Biochemist: Which surface of Spherulin-1A, from Physarum polycephalum, does this minibinder cover?

The target's cupin type-1 domain: FDFKNSKLGVTQGTGGKTVATSRTNFPAVIGHNVAMTVGFIEACGINLPHTHPRATEINFIASGKFEAGFFLENQAKFIGHTLEAGMATVFPQGAIHFEINMNCEPAMFVAAFNNEDPGVQTTASSFFGLPADVVGVSLNISSIQTV

The starting binder: GEDAWAFRFRDGDDYLLILIARRENDDGEIRYIVLAISYPEEYSPKEIQNQRPSDDEDDPIRLEVFFNIPLEEALRRAREVVEEFVRRARRRRR

This is the structural model for those sequences.
């Protein structure tokens, strides 16, 4: 699978792209419980908070520098790291996690999964909207919820 | 320890997601990351996933990142983000 030139598994935005492989586009992983995603993240780009509902991720920084972290649910303990090339971290299955490119140049991470079909849920898919009255409460500094 | 708070807001057909993460820097100082993204309901999850901050006020997808800031500034920035979100959402409905 050619991650650099693939038209398959691409999620593109202004902050870069991720190229995901799974049993759906990379038949060689079928029956082996592995998958891989590569992030080509532009300067100041962010792979925004998301989850993998069916897999744990090990994330290796191939180039550049990222701020990355995770938490299991709202108000849970945040585990965050500044990661440079050659470093890795683990995002447990279902954990909300993100990667921020700290550099003024493109950066790259490699995510490996312990399931051939990891899935992805973005923060938008994981959150339901709040009523407008809740937005009004959040305009007061004392009403930003902490636990 | 380190903590994270996620807030989800909706005003009409617009969504705002804010993450505030508390962490200790290498020098032991407590600092915060504020990540905020707002977008209209018609945008798919893929369309909002990989973003960078935008200078264009007319951009329907708005990402703001405040990195390595103290608590008082994090709370002020989060409030400003919510206030601007409400103003933008209401302008779109006029």

Structural biologist: A largely hydrophobic patch, lying under the binder's strands, and a neighbouring stretch rich in threonine and glycine, met by a helix and loop. All structures and changes in binding here are computed, not measured.

Biochemist: What does p.Asp3Leu/p.Arg23Glu do to the binder?

Structural biologist: It is expected to reduce affinity. Binder Asp3 only grazes the target, but Arg23, on strand 2, forms a salt bridge with target Glu67 and a hydrogen bond with Thr82. Reversing that charge may cause repulsion, though the candidate cannot be placed reliably.

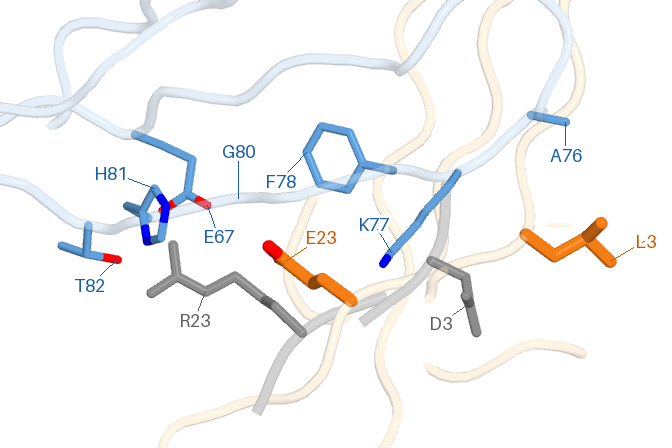
The p.Asp3Leu/p.Arg23Glu sites near target Glu67, Phe78 and Thr82, with old side chains gray, new ones orange and target residues blue. The close-ups each come from a single predicted structure, whose polar contacts are dashed; the description keeps to bonds found in a majority of the models.

Biochemist: And p.Ala21Asp/p.Gln51Met?

Structural biologist: A large predicted loss, with no trustworthy pose. Binder Ala21 lies against target Phe78, an unwelcoming neighbour for a charge. In the binder's loop, Gln51 hydrogen-bonds to target Thr14, which methionine would struggle to do. Either could matter.

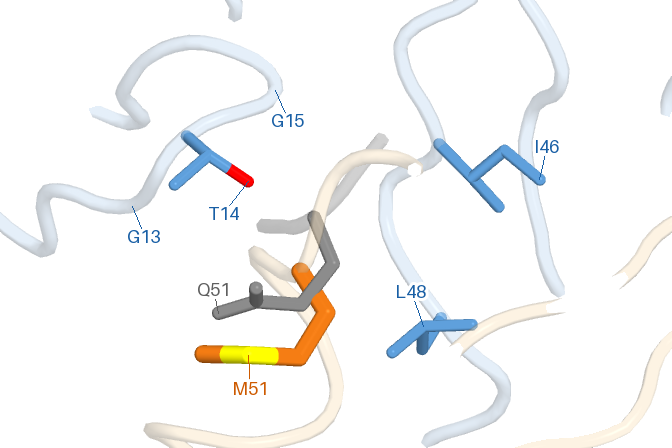
Mutation p.Gln51Met, overlaid on the earlier pose, beside target Thr14 and Ile46.

Biochemist: How about p.Arg23Lys/p.Gln49Tyr?

Structural biologist: This is a poorer predicted binder, of uncertain placement. Lysine keeps the charge but shortens the reach. Binder Gln49, on helix 1, hydrogen-bonds to target Asn47 and the Leu48 backbone, a geometry tyrosine probably cannot copy.

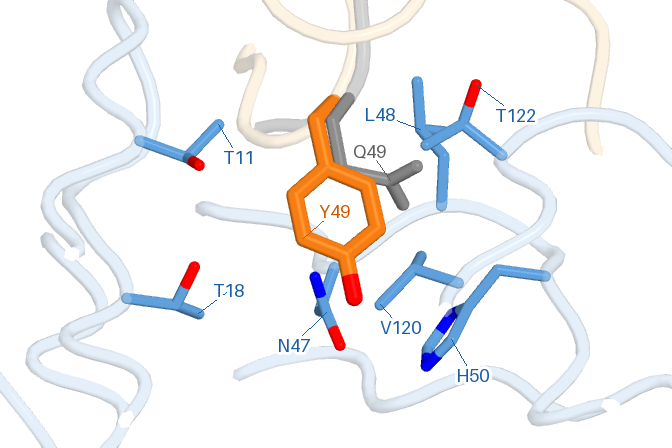
Mutation p.Gln49Tyr among target Asn47, Leu48 and Thr122.

Biochemist: What comes of p.Leu35Phe/p.Phe67Lys?

Structural biologist: The pair is predicted to destabilize the complex. Binder Leu35, on strand 3, rests against target Ile46 and Leu48, and binder Phe67, on strand 4, against target Glu67 and Met102. The new ring may crowd its neighbours, and no dependable structure shows whether lysine finds the glutamate.

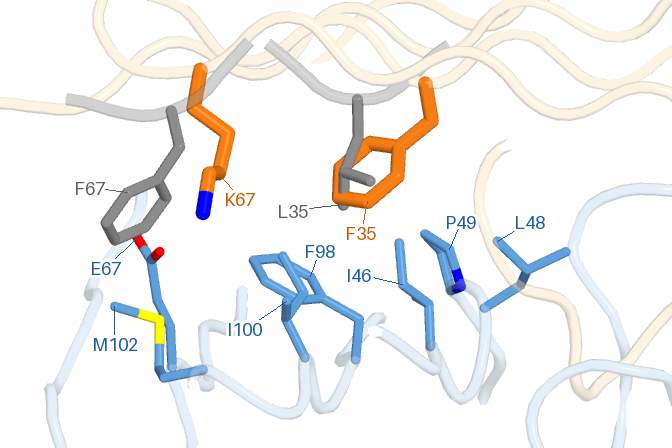
The p.Leu35Phe/p.Phe67Lys sites with target Ile46, Leu48, Glu67 and Met102.

Biochemist: And p.Arg8Ala/p.Phe67Val?

Structural biologist: A predicted gain, so this candidate becomes the incumbent, the design to build on. Binder position 8, on strand 1, moves from target Phe127 to Phe128, while binder Val67 keeps target Met102. The pose shifts, bringing binder Tyr15, Leu17 and Ile33 against target Phe128, Ala124 and Glu67, respectively. Smaller side chains may let the sheet settle.

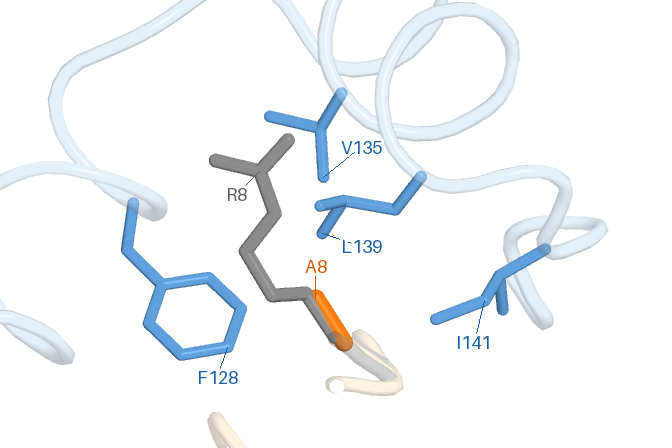
Mutation p.Arg8Ala near target Phe128, with the old binder overlaid on the new pose.

Biochemist: How does p.Asp3Ala/p.Gln51Trp compare?

Structural biologist: It is expected to reduce affinity sharply, and no clear pose emerges. Binder Asp3 now touches target Lys77 and Phe78, so trimming it could cost something. Tryptophan may also distort the loop where binder Gln51 pairs its backbone with that of target Ile46.

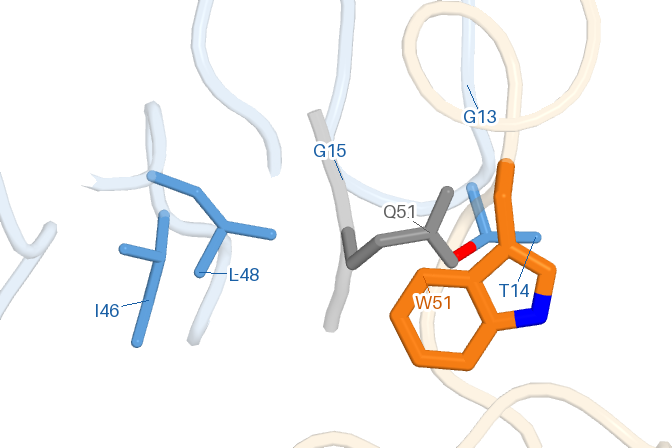
Mutation p.Gln51Trp on the earlier pose, with target Thr14, Ile46 and Leu48.

Biochemist: What about p.Leu35Met/p.Lys46Glu?

Structural biologist: A much poorer predicted binder. In the incumbent, Leu35 meets target Ile46 and Pro49, while binder Lys46, on helix 1, meets target Thr11. Without a credible new pose, those contacts don't explain so large a drop.

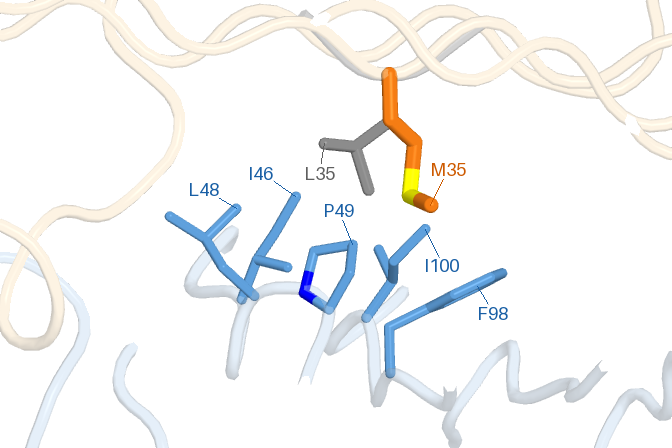
Mutation p.Leu35Met on the earlier pose, near target Ile46, Pro49 and Phe98.

Biochemist: And p.Tyr39Phe/p.Arg52Pro?

Structural biologist: The predicted loss is large, and the arrangement unresolved. Binder Tyr39, against target Ala124, sheds only a hydroxyl. Binder Arg52 hydrogen-bonds through its backbone to target Thr14; proline lacks an amide hydrogen and constrains the chain, making it the likelier cause.

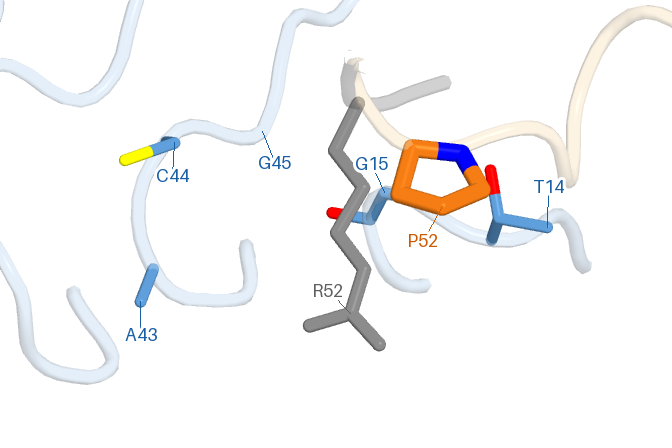
Mutation p.Arg52Pro on the earlier pose, beside target Thr14 and Gly15.

Biochemist: Where does p.Ala8Arg/p.Val82Ala lead?

Structural biologist: To a predicted loss. The restored arginine gives up target Phe128 and merely brushes Ala124 and Ser125; binder Tyr15 loses that ring too. Binder position 82, on helix 2, hardly reaches target Ile144 either way. That suggests, without isolating it, a preference for a small residue at binder position 8.

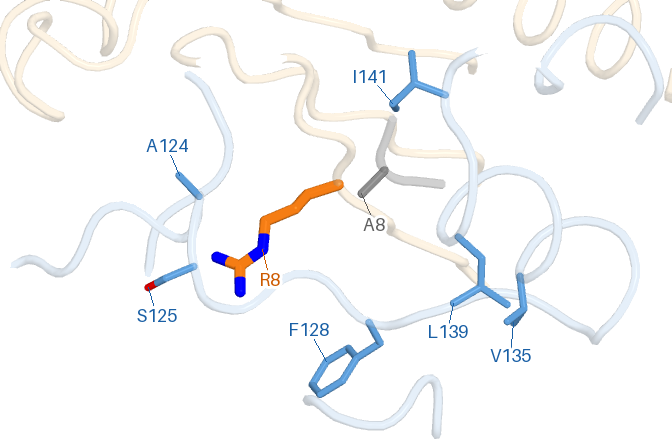
Mutation p.Ala8Arg with target Ala124, Ser125 and Phe128.

Biochemist: What of p.Ala4Ile/p.Gln51Phe?

Structural biologist: It is predicted to destabilize the complex greatly, leaving the pose undetermined. Isoleucine may crowd target Phe71 and Phe78, where binder Ala4 sits. At binder position 51, phenylalanine cannot supply glutamine's side-chain hydrogen bond to target Thr14.

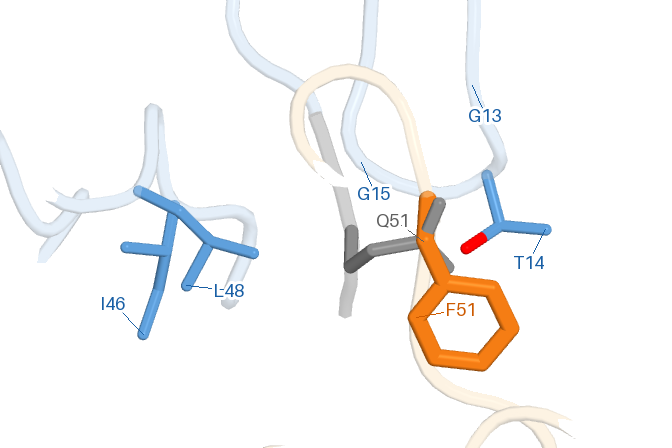
Mutation p.Gln51Phe on the earlier pose, near target Thr14 and Leu48.

Biochemist: And p.Asn50Asp/p.Val86Ala?

Structural biologist: A steep predicted loss, without a reliable pose. Binder Val86 makes no lasting target contact, so suspicion falls on Asn50, which hydrogen-bonds to the backbone of target Thr11. Aspartate has nearly the same shape, but its charged side chain cannot donate a hydrogen bond.

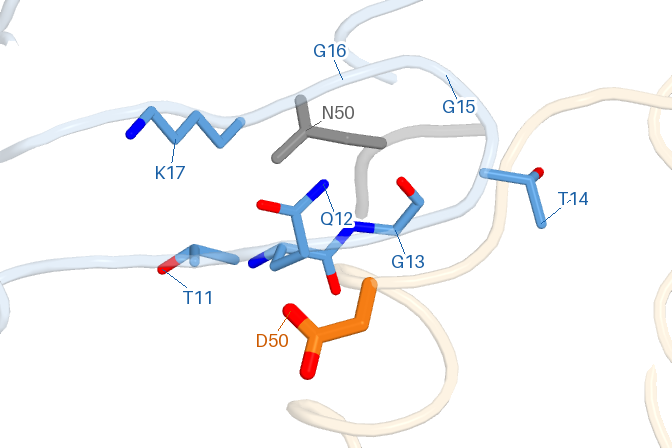
Mutation p.Asn50Asp on the earlier pose, along target Thr11 through Lys17.

Biochemist: How does p.Gln49Tyr/p.Pro53Phe fare?

Structural biologist: It is a far poorer predicted binder, with no convincing placement. Tyrosine probably disrupts binder Gln49's hydrogen bonds, which now include target Thr122. Replacing binder Pro53, which touches target Cys44, may loosen the loop as well.

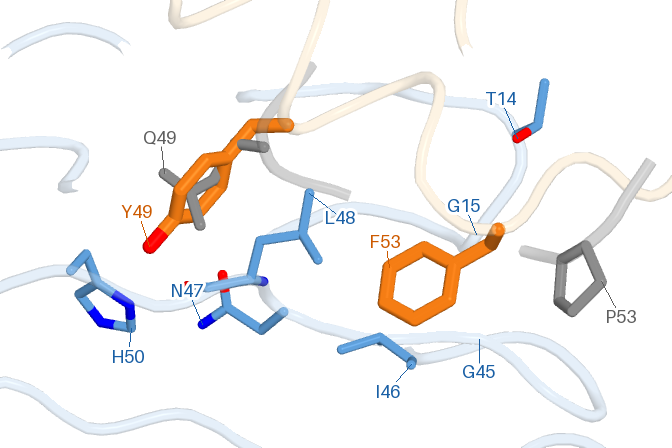
Mutations p.Gln49Tyr/p.Pro53Phe on the earlier pose, with target Gly45, Asn47 and Leu48.

Biochemist: What about p.Ala6Ile/p.Leu63Val?

Structural biologist: This is expected to enhance affinity greatly, and becomes the incumbent. On strand 1, binder Ala6 has no steady partner, whereas isoleucine reaches target Phe71 and Phe127. Binder Val63 eases away from target Ile46, while binder Leu19, Leu35 and Val65 gain hydrophobic contacts. Filling the space by the aromatic rings plausibly helps, though both mutations may contribute.

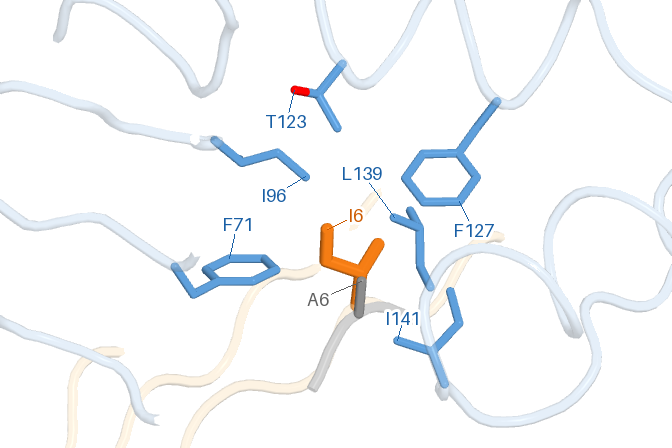
Mutation p.Ala6Ile beside target Phe71 and Phe127.

Biochemist: And p.Leu17Trp/p.Arg22Leu?

Structural biologist: Predicted affinity is essentially unchanged, so the incumbent stays. On strand 2, tryptophan keeps leucine's partners and adds target Pro49 and Phe128, while binder position 22 still only skims target Phe78. Binder Leu19 loses target Pro49 and binder Leu35 loses target Ile46, so the changes may cancel.

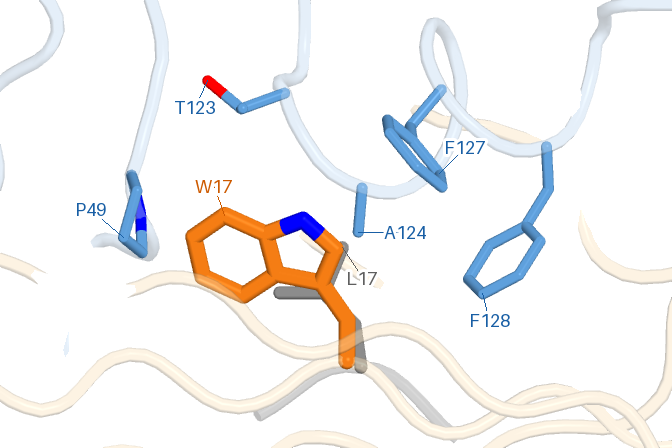
Mutation p.Leu17Trp among target Pro49, Phe127 and Phe128.

Biochemist: What does p.Leu35Met/p.Val67Met do?

Structural biologist: It is expected to reduce affinity. Both methionines reach target Ile100, but binder Val65 loses that residue, and binder position 67 leaves target Met102. The longer, flexible chains may simply displace existing packing.

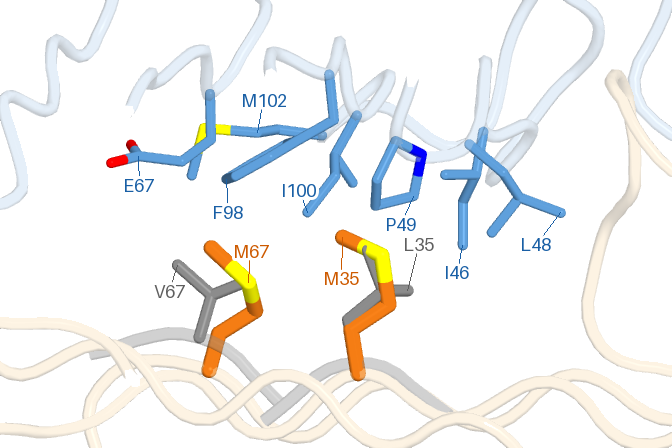
The p.Leu35Met/p.Val67Met sites with target Glu67, Ile100 and Met102.

Biochemist: How about p.Phe9Val/p.Ala21Trp?

Structural biologist: A predicted loss. Binder position 9 stays marginal beside target Phe128. Tryptophan extends from target Phe78 to Phe98 and Ile100, the very partners that binder Leu35 and Val65 lose. It seems to compete with its own neighbours.

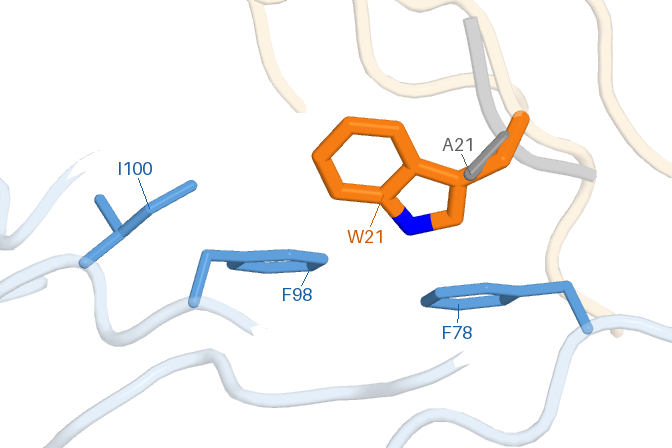
Mutation p.Ala21Trp with target Phe78, Phe98 and Ile100.

Biochemist: And p.Glu2Pro/p.Lys46Glu?

Structural biologist: The pair is predicted to stabilize the complex, giving a new incumbent. Binder Glu2 lacks a stable contact, whereas proline meets target Gln75 and may stiffen the terminal loop. Binder Phe9 gains target Ile144. Binder position 46 touches target Thr11 with either charge, and this glutamate also appears in a large predicted loss, so its contribution is unclear.

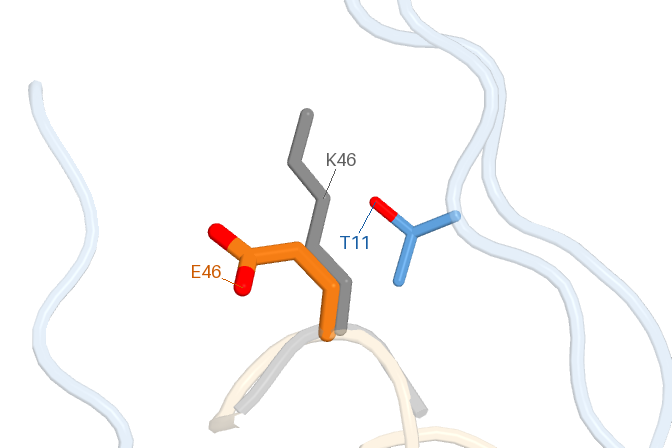
Mutation p.Lys46Glu beside target Thr11.

Biochemist: What comes of p.Arg10Asn/p.Tyr39Glu?

Structural biologist: A large predicted loss. Binder Asn10 reaches target Phe128, where arginine only grazes Ile141 and Ser142. Binder position 39 trades packing against target Ala124 for a hydrogen bond to Ser125, while binder Leu17, Leu19 and Arg23 lose contacts. New polar groups may compensate poorly for that packing.

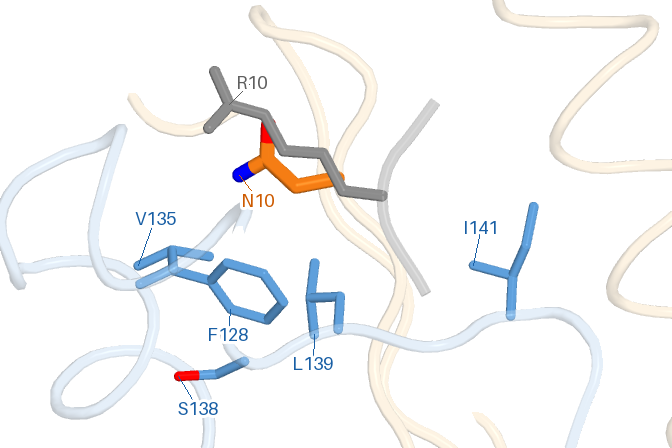
Mutation p.Arg10Asn near target Phe128 and Ile141.

Biochemist: Which design is best overall?

Structural biologist: The one carrying p.Glu2Pro/p.Ala6Ile/p.Arg8Ala/p.Lys46Glu/p.Leu63Val/p.Phe67Val, a far better predicted binder than the start, with a confidently modelled interface.

Its sequence: GPDAWIFAFRDGDDYLLILIARRENDDGEIRYIVLAISYPEEYSPEEIQNQRPSDDEDDPIRVEVFVNIPLEEALRRAREVVEEFVRRARRRRR

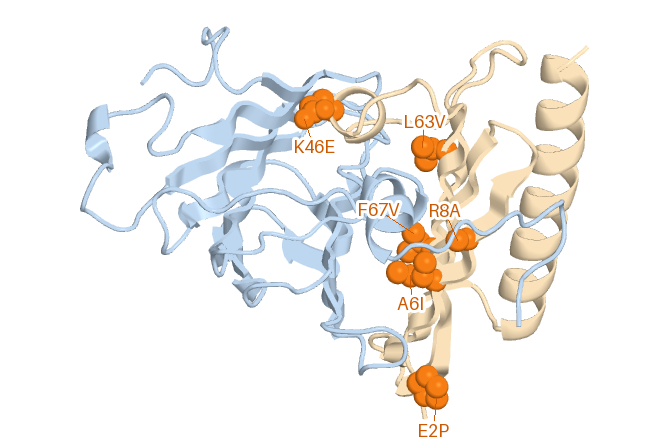
The whole final complex, with the target pale blue, the binder pale orange and side chains differing from the start as orange spheres.

Biochemist: So what does this target want from a binder?

Structural biologist: The predictions favor keeping binder Gln49, Asn50, Gln51 and Arg52, whose side chains and backbone hydrogen-bond to the target around Thr14 and Asn47. They also favor retaining binder Arg23 opposite target Glu67.

Across the binder's sheet, they favor hydrophobic side chains sized to fit: isoleucine at 6 against target Phe71, alanine at 8 and 21 against target Phe128 and Phe78, and leucine at 35 against target Ile46 and Leu48. Valines at binder positions 63 and 67, Tyr39 and Pro2 complete the favored surface.

Because the mutations come in pairs, these individual preferences are inferences. The predictions argue against disturbing the binder's hydrogen-bonding segment, putting charges against the target's aromatic rings, and adding bulk that merely takes contacts from a neighbour.